Changing a minibinder against dynactin subunit p25

The target is dynactin subunit p25 from Lamiales.

Target sequence: MATLARLSRRILPRTLSNLRLVRAFSAKAAQSAEQPAPPATTIRESADRVKWDYRGQRKIIPLGQWAPKIAVDAYVAPNVVLAGQVVVYDGASVWNGAVLRGDLNKITVGFCSNVQERCVIHAAWSSPTGLPAETSIERFVTIGAYTLLRSCTIEPECIIGQHSILMEGSLVETHSILEAGSVVPPGRRIPSGELWAGNPAKFVRTLTHEETLEIPKLAVAINDLSKSYFSEFLPYSTVYLEVEKMKSSLGISI

Starting binder sequence: DEREEVYRELIRRVRRMSRRGELSVSETVFAAFVLRKYRDGREPEMDEKTRRWAEEVIERVIAQ

All structures and outcomes here are computed predictions, plausible but unconfirmed by measurement.

1. Binder V25 touches target K217, and binder V29 touches target F140 and V220. Could V25L with V29R, both in helix 2, boost binding? Prediction: yes, binding likely improves, and this design becomes the incumbent, the one to beat. L25 and R29 keep those contacts, and the binder shifts, with R29 reaching target F111 and forming a salt bridge to D224. That bridge may outweigh repulsion from nearby target K227, though neither change is tested alone.

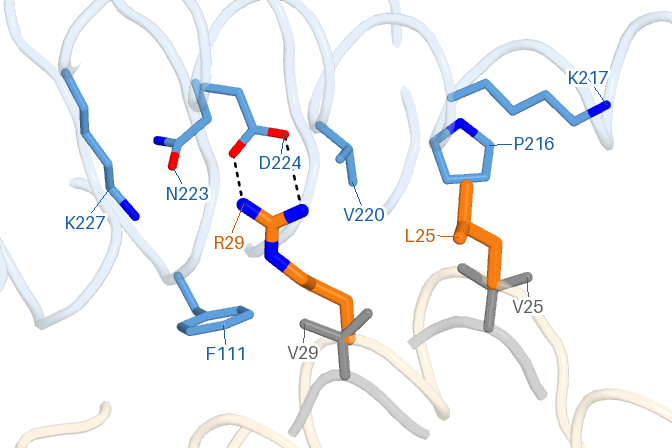
V25L and V29R, with old side chains gray, new ones orange and target residues, including F111, K217, V220 and D224, blue. Throughout, dashed lines are the polar contacts of just the one model drawn; the text counts only contacts that most of the models share.

2. In helix 3, binder W53 rests on target R139 and F140, while I62 grazes target L7 and I11. Do W53F and I62L together improve affinity? Prediction: no, modelled affinity drops, and the incumbent stays. The binder moves, L62 meets target L12, and F53 retains only R139. Losing the aromatic contact with F140 may be the cost, but either change could be responsible.

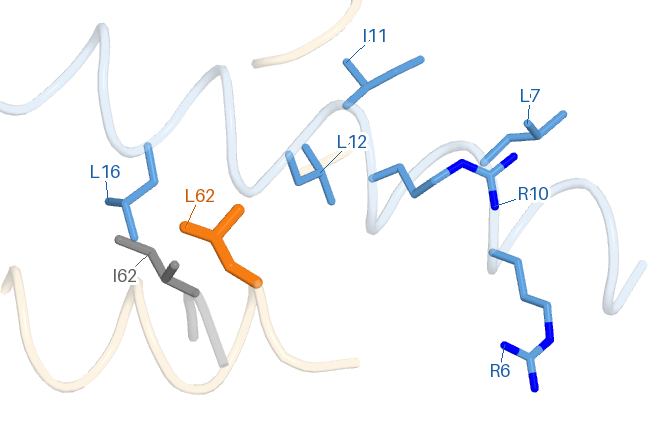
I62L beside target L7, I11 and L12.

3. Binder loop residue M46 only brushes target Y89. Is the M46F variant a stronger binder than the incumbent? Prediction: yes, it is computed to be stronger, and F46 is carried forward. The new ring lies against target D90 and F111, probably filling space that the flexible methionine leaves open.

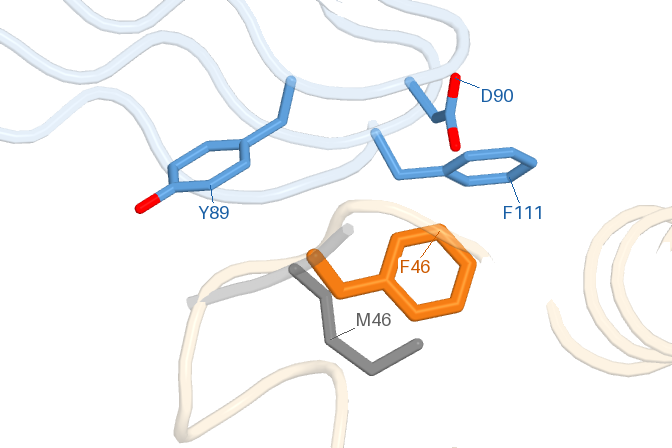
M46F with target Y89, D90 and F111.

4. Binder E43, also in the loop, makes faint contact with target D90. Could E43Q strengthen binding? Prediction: no, binding is expected to stay level, so E43 remains. Q43 skims target R23, A24 and D90, apparently too loosely for the loss of charge to matter.

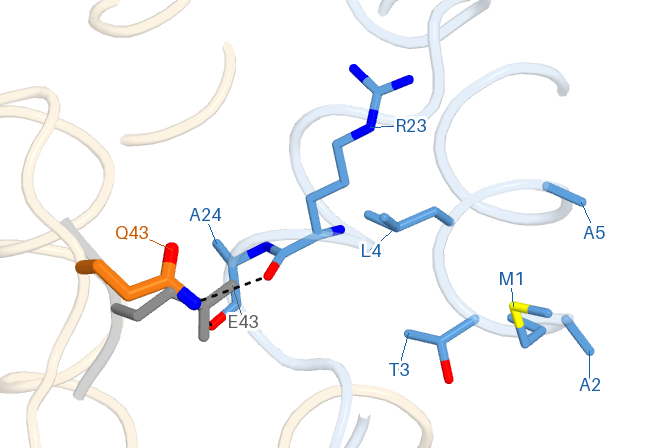
E43Q near target L4, R23 and A24.

5. In helix 2, binder S26 touches target F140 and hydrogen bonds to E157. Does S26R improve affinity? Prediction: no, computed affinity drops sharply, and S26 stays. R26 keeps the F140 contact, reaches target P216 and forms a salt bridge with E157, so its contacts do not explain the loss. The binder moves and its I62 leaves target I11, suggesting that the long side chain disturbs the wider fit.

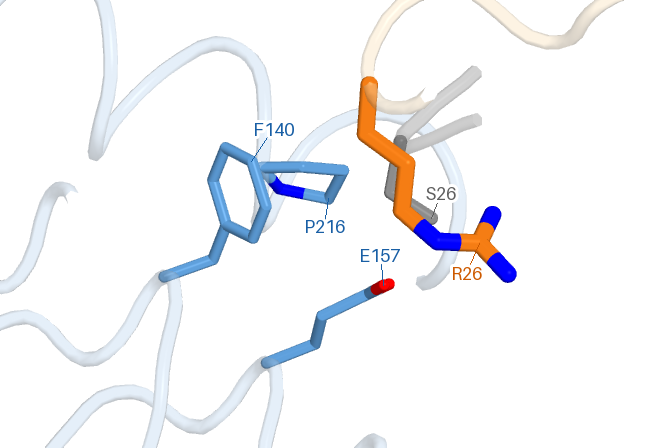
S26R with target F140, E157 and P216.

6. Binder loop residue E45 touches target A71 and makes backbone-mediated hydrogen bonds with V72 and D90, its charge close to that of D90. Is the E45Q variant a stronger binder? Prediction: no, it is modelled as equivalent and is not kept. Q45 preserves those contacts in an altered pose and removes the like-charge pairing, so that repulsion probably costs little.

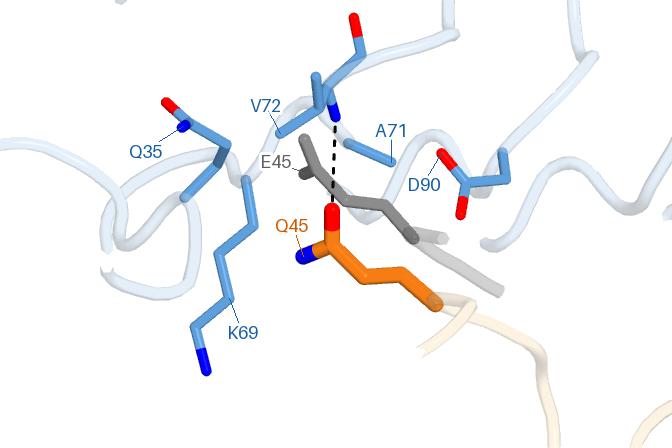
E45Q among target A71, V72 and D90.

7. Binder D47, in the loop, lies against target Y89. Could D47L boost binding? Prediction: no, predicted binding falls steeply, and D47 stays. L47 adds contacts with target T108 and E138, but the binder is displaced, parting its F46 from target D90 and its I62 from target I11. Aspartate often stabilizes the start of a helix, and leucine may remove such support just before helix 3.

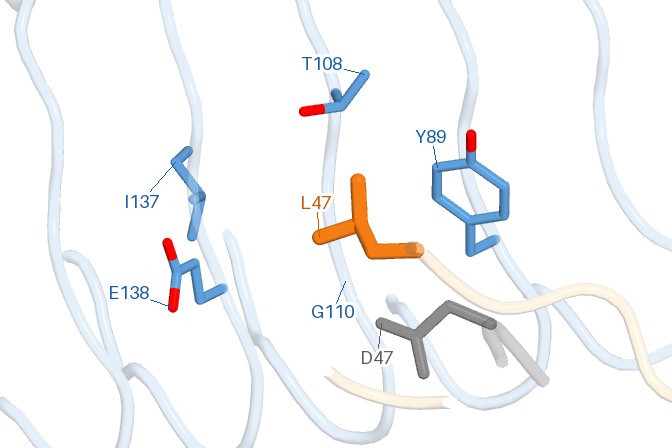
D47L with target Y89, T108 and E138.

8. In helix 2, binder F33 sits against target D73, D90 and F111. Does F33Y raise affinity? Prediction: no, modelled affinity drops, and F33 is retained. Y33 hydrogen bonds to D73, but the binder repositions and its K37 loses a salt bridge with target D90. The added hydroxyl seems to disrupt more than it contributes.

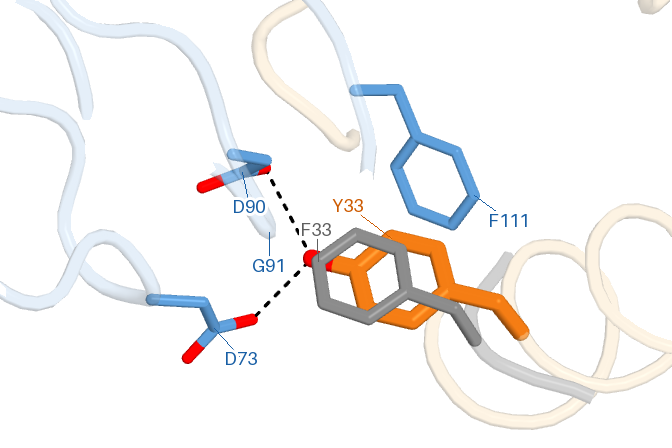
F33Y beside target D73, D90 and F111.

9. Binder F30, in helix 2, contacts target F111. Is the F30V variant a stronger binder than the incumbent? Prediction: yes, it is expected to be stronger and becomes the incumbent. V30 still touches F111, while binder R29 picks up contact with target F140 and binder T50 with target R139. The smaller side chain may let the binder settle more snugly.

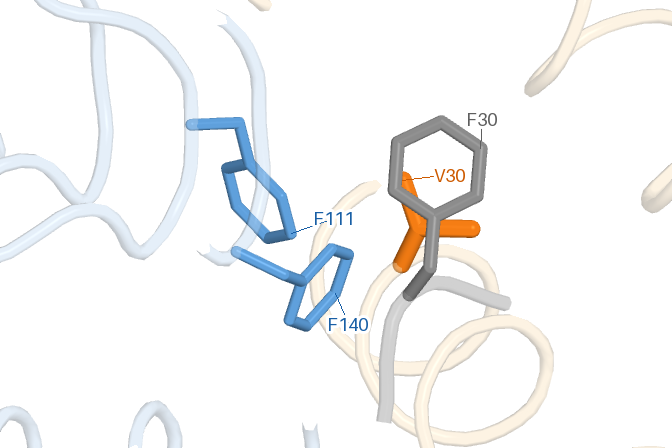
F30V with target F111 and F140.

10. Binder E2, in helix 1, has no lasting target contact, and binder V30 touches target F111. Could E2Q with V30F boost binding? Prediction: no, computed binding weakens, and neither is kept. Q2 finds no steady partner and F30 still meets F111, but binder L25, R29 and T50 lose target V220, F140 and R139, respectively. Given step 9, the restored ring is the likelier cause.

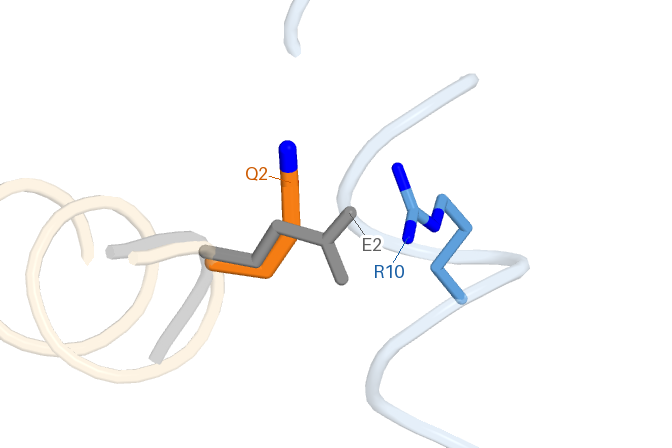
E2Q and target R10, with the old binder laid onto the new pose.

11. Binder E45 contacts target A71 and D90, while binder E55 in helix 3 has no regular partner. Do E45F and E55R improve affinity? Prediction: no, modelled affinity is steady, and the incumbent stands. F45 keeps the backbone bonds to D90 and adds target F25, V87 and Y89. R55 touches target L12 and R14 and hydrogen bonds to the backbone of L12 and P13. Why these additions bring no gain is unclear.

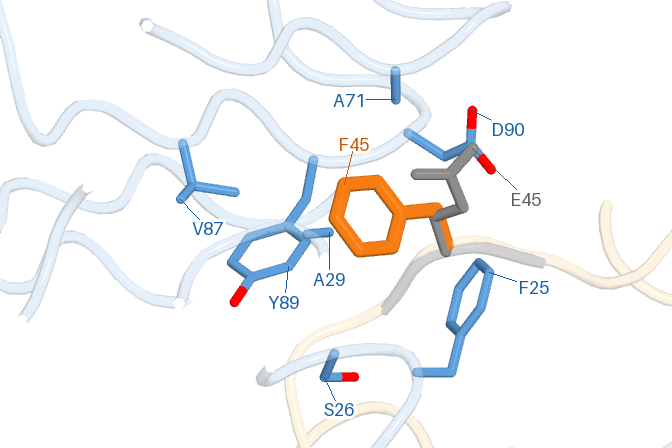
E45F near target F25, V87 and Y89, with the old binder overlaid on the new pose.

12. Binder E45 lies by target A71 and D90, and binder K49 in helix 3 forms a salt bridge with target E138. Is the variant with E45F and K49S a stronger binder? Prediction: no, it is computed to be equivalent and is set aside. F45 again keeps the backbone bonds and reaches target V87 and Y89, while S49 trades the bridge for a hydrogen bond to target R139. Gains and losses may cancel, or both may be small.

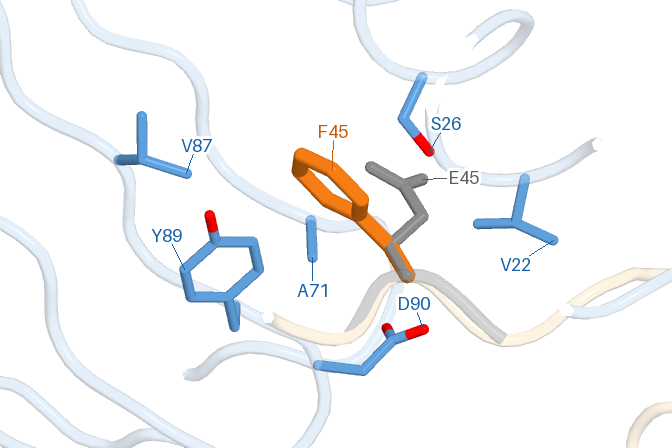
E45F near target A71, V87 and Y89, with the old binder superimposed on the new pose.

13. Binder A63, at the end of helix 3, makes no consistent target contact. Could A63E boost binding? Prediction: no, expected binding stays level, and A63 remains. E63 only grazes target R14, probably too fleetingly for the opposite charges to help.

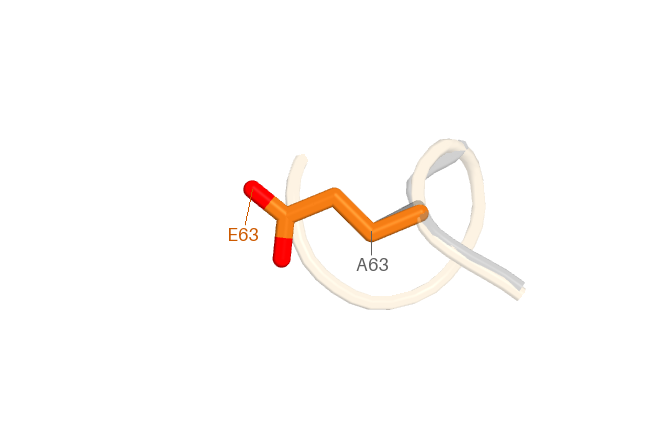
A63E, with the old binder laid onto the new pose and no target residue near enough to draw.

14. Binder L25 touches target K217 and V220, and binder I58 in helix 3 touches target F25. Do L25K and I58Y improve affinity? Prediction: no, computed affinity holds steady, and neither is adopted. K25 keeps both partners and adds target P216, while Y58 moves to target L21 and V22. Lysine's hydrocarbon stem may stand in for leucine, with tyrosine exchanging one hydrophobic contact for another.

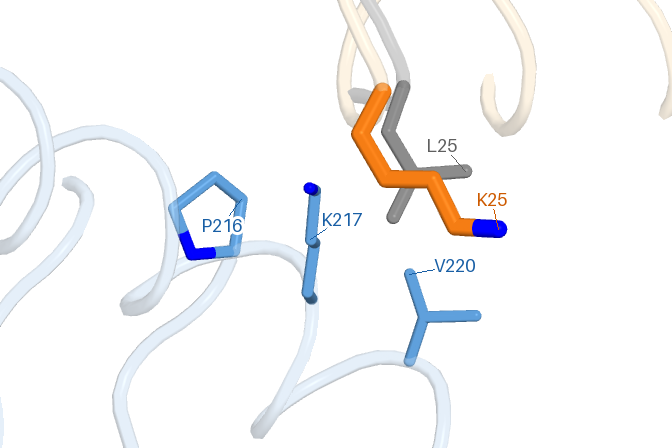
L25K with target P216, K217 and V220.

15. Binder E59, in helix 3, lacks a stable target partner. Is the E59K variant a stronger binder? Prediction: no, it is modelled as equivalent, so E59 stays. K59 also lacks a partner, which may explain why the charge reversal matters little, although the binder moves and its E45 gains a salt bridge with target K69.

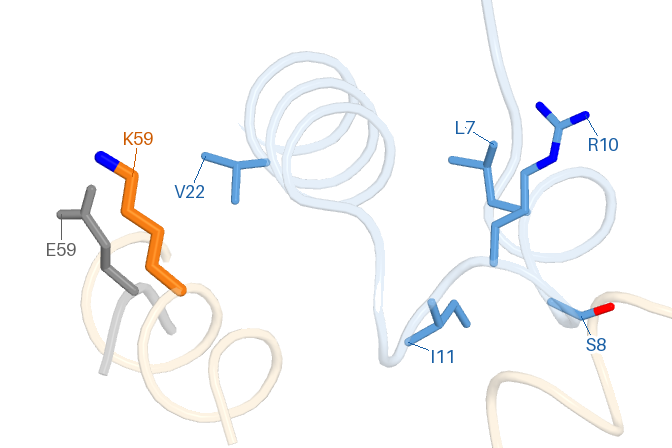
E59K with target L7, R10, I11 and V22.

16. Binder loop residue E43 now lightly brushes target A24, F25, S26, K28 and D90. Could E43R boost binding? Prediction: no, binding is expected to stay level, and the incumbent remains. R43 makes only marginal contact with D90. Together with step 4, this suggests that charge here matters little.

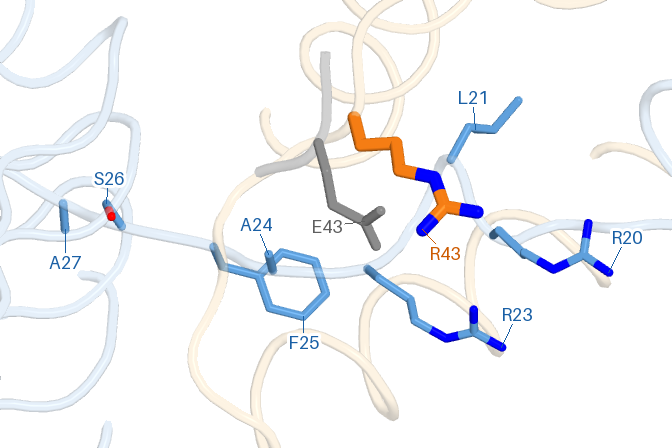
E43R near target R23, A24, F25 and S26.

The best design overall comes from step 9 and carries V25L, V29R, F30V and M46F. It is predicted to bind far better than the start, with a confidently modelled interface.

Final binder sequence: DEREEVYRELIRRVRRMSRRGELSLSETRVAAFVLRKYRDGREPEFDEKTRRWAEEVIERVIAQ

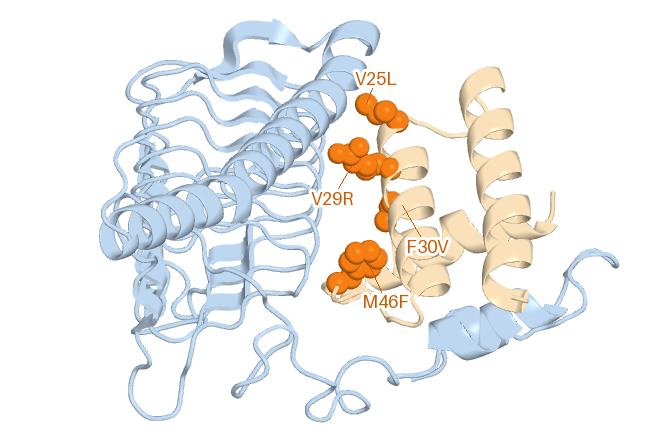
The whole final complex, with the target pale blue, the binder pale orange and side chains that differ from the start as orange spheres.

The predictions favor a binder that covers target F111 and F140 with carefully sized side chains: a compact valine at 30 and phenylalanines at 33 and 46. Binder L25 and R29 are favored as a pair, touching target V220 and, through the arginine, bridging to D224. Tryptophan at 53, against target R139 and F140, seems worth keeping, though it is never changed alone.

Around that core, the favored design has a small polar S26 bonded to target E157, a positive K37 paired with target D73 and D90, the backbone of residue 45 bonded to D90, and D47 beside target Y89. The predictions argue most strongly against arginine at 26 and leucine at 47, and also against phenylalanine at 30 and tyrosine at 33. The charge changes tried at binder 43, 45, 59 and 63 bring no predicted gain, and an added contact appears to be a poor trade when it unseats existing ones.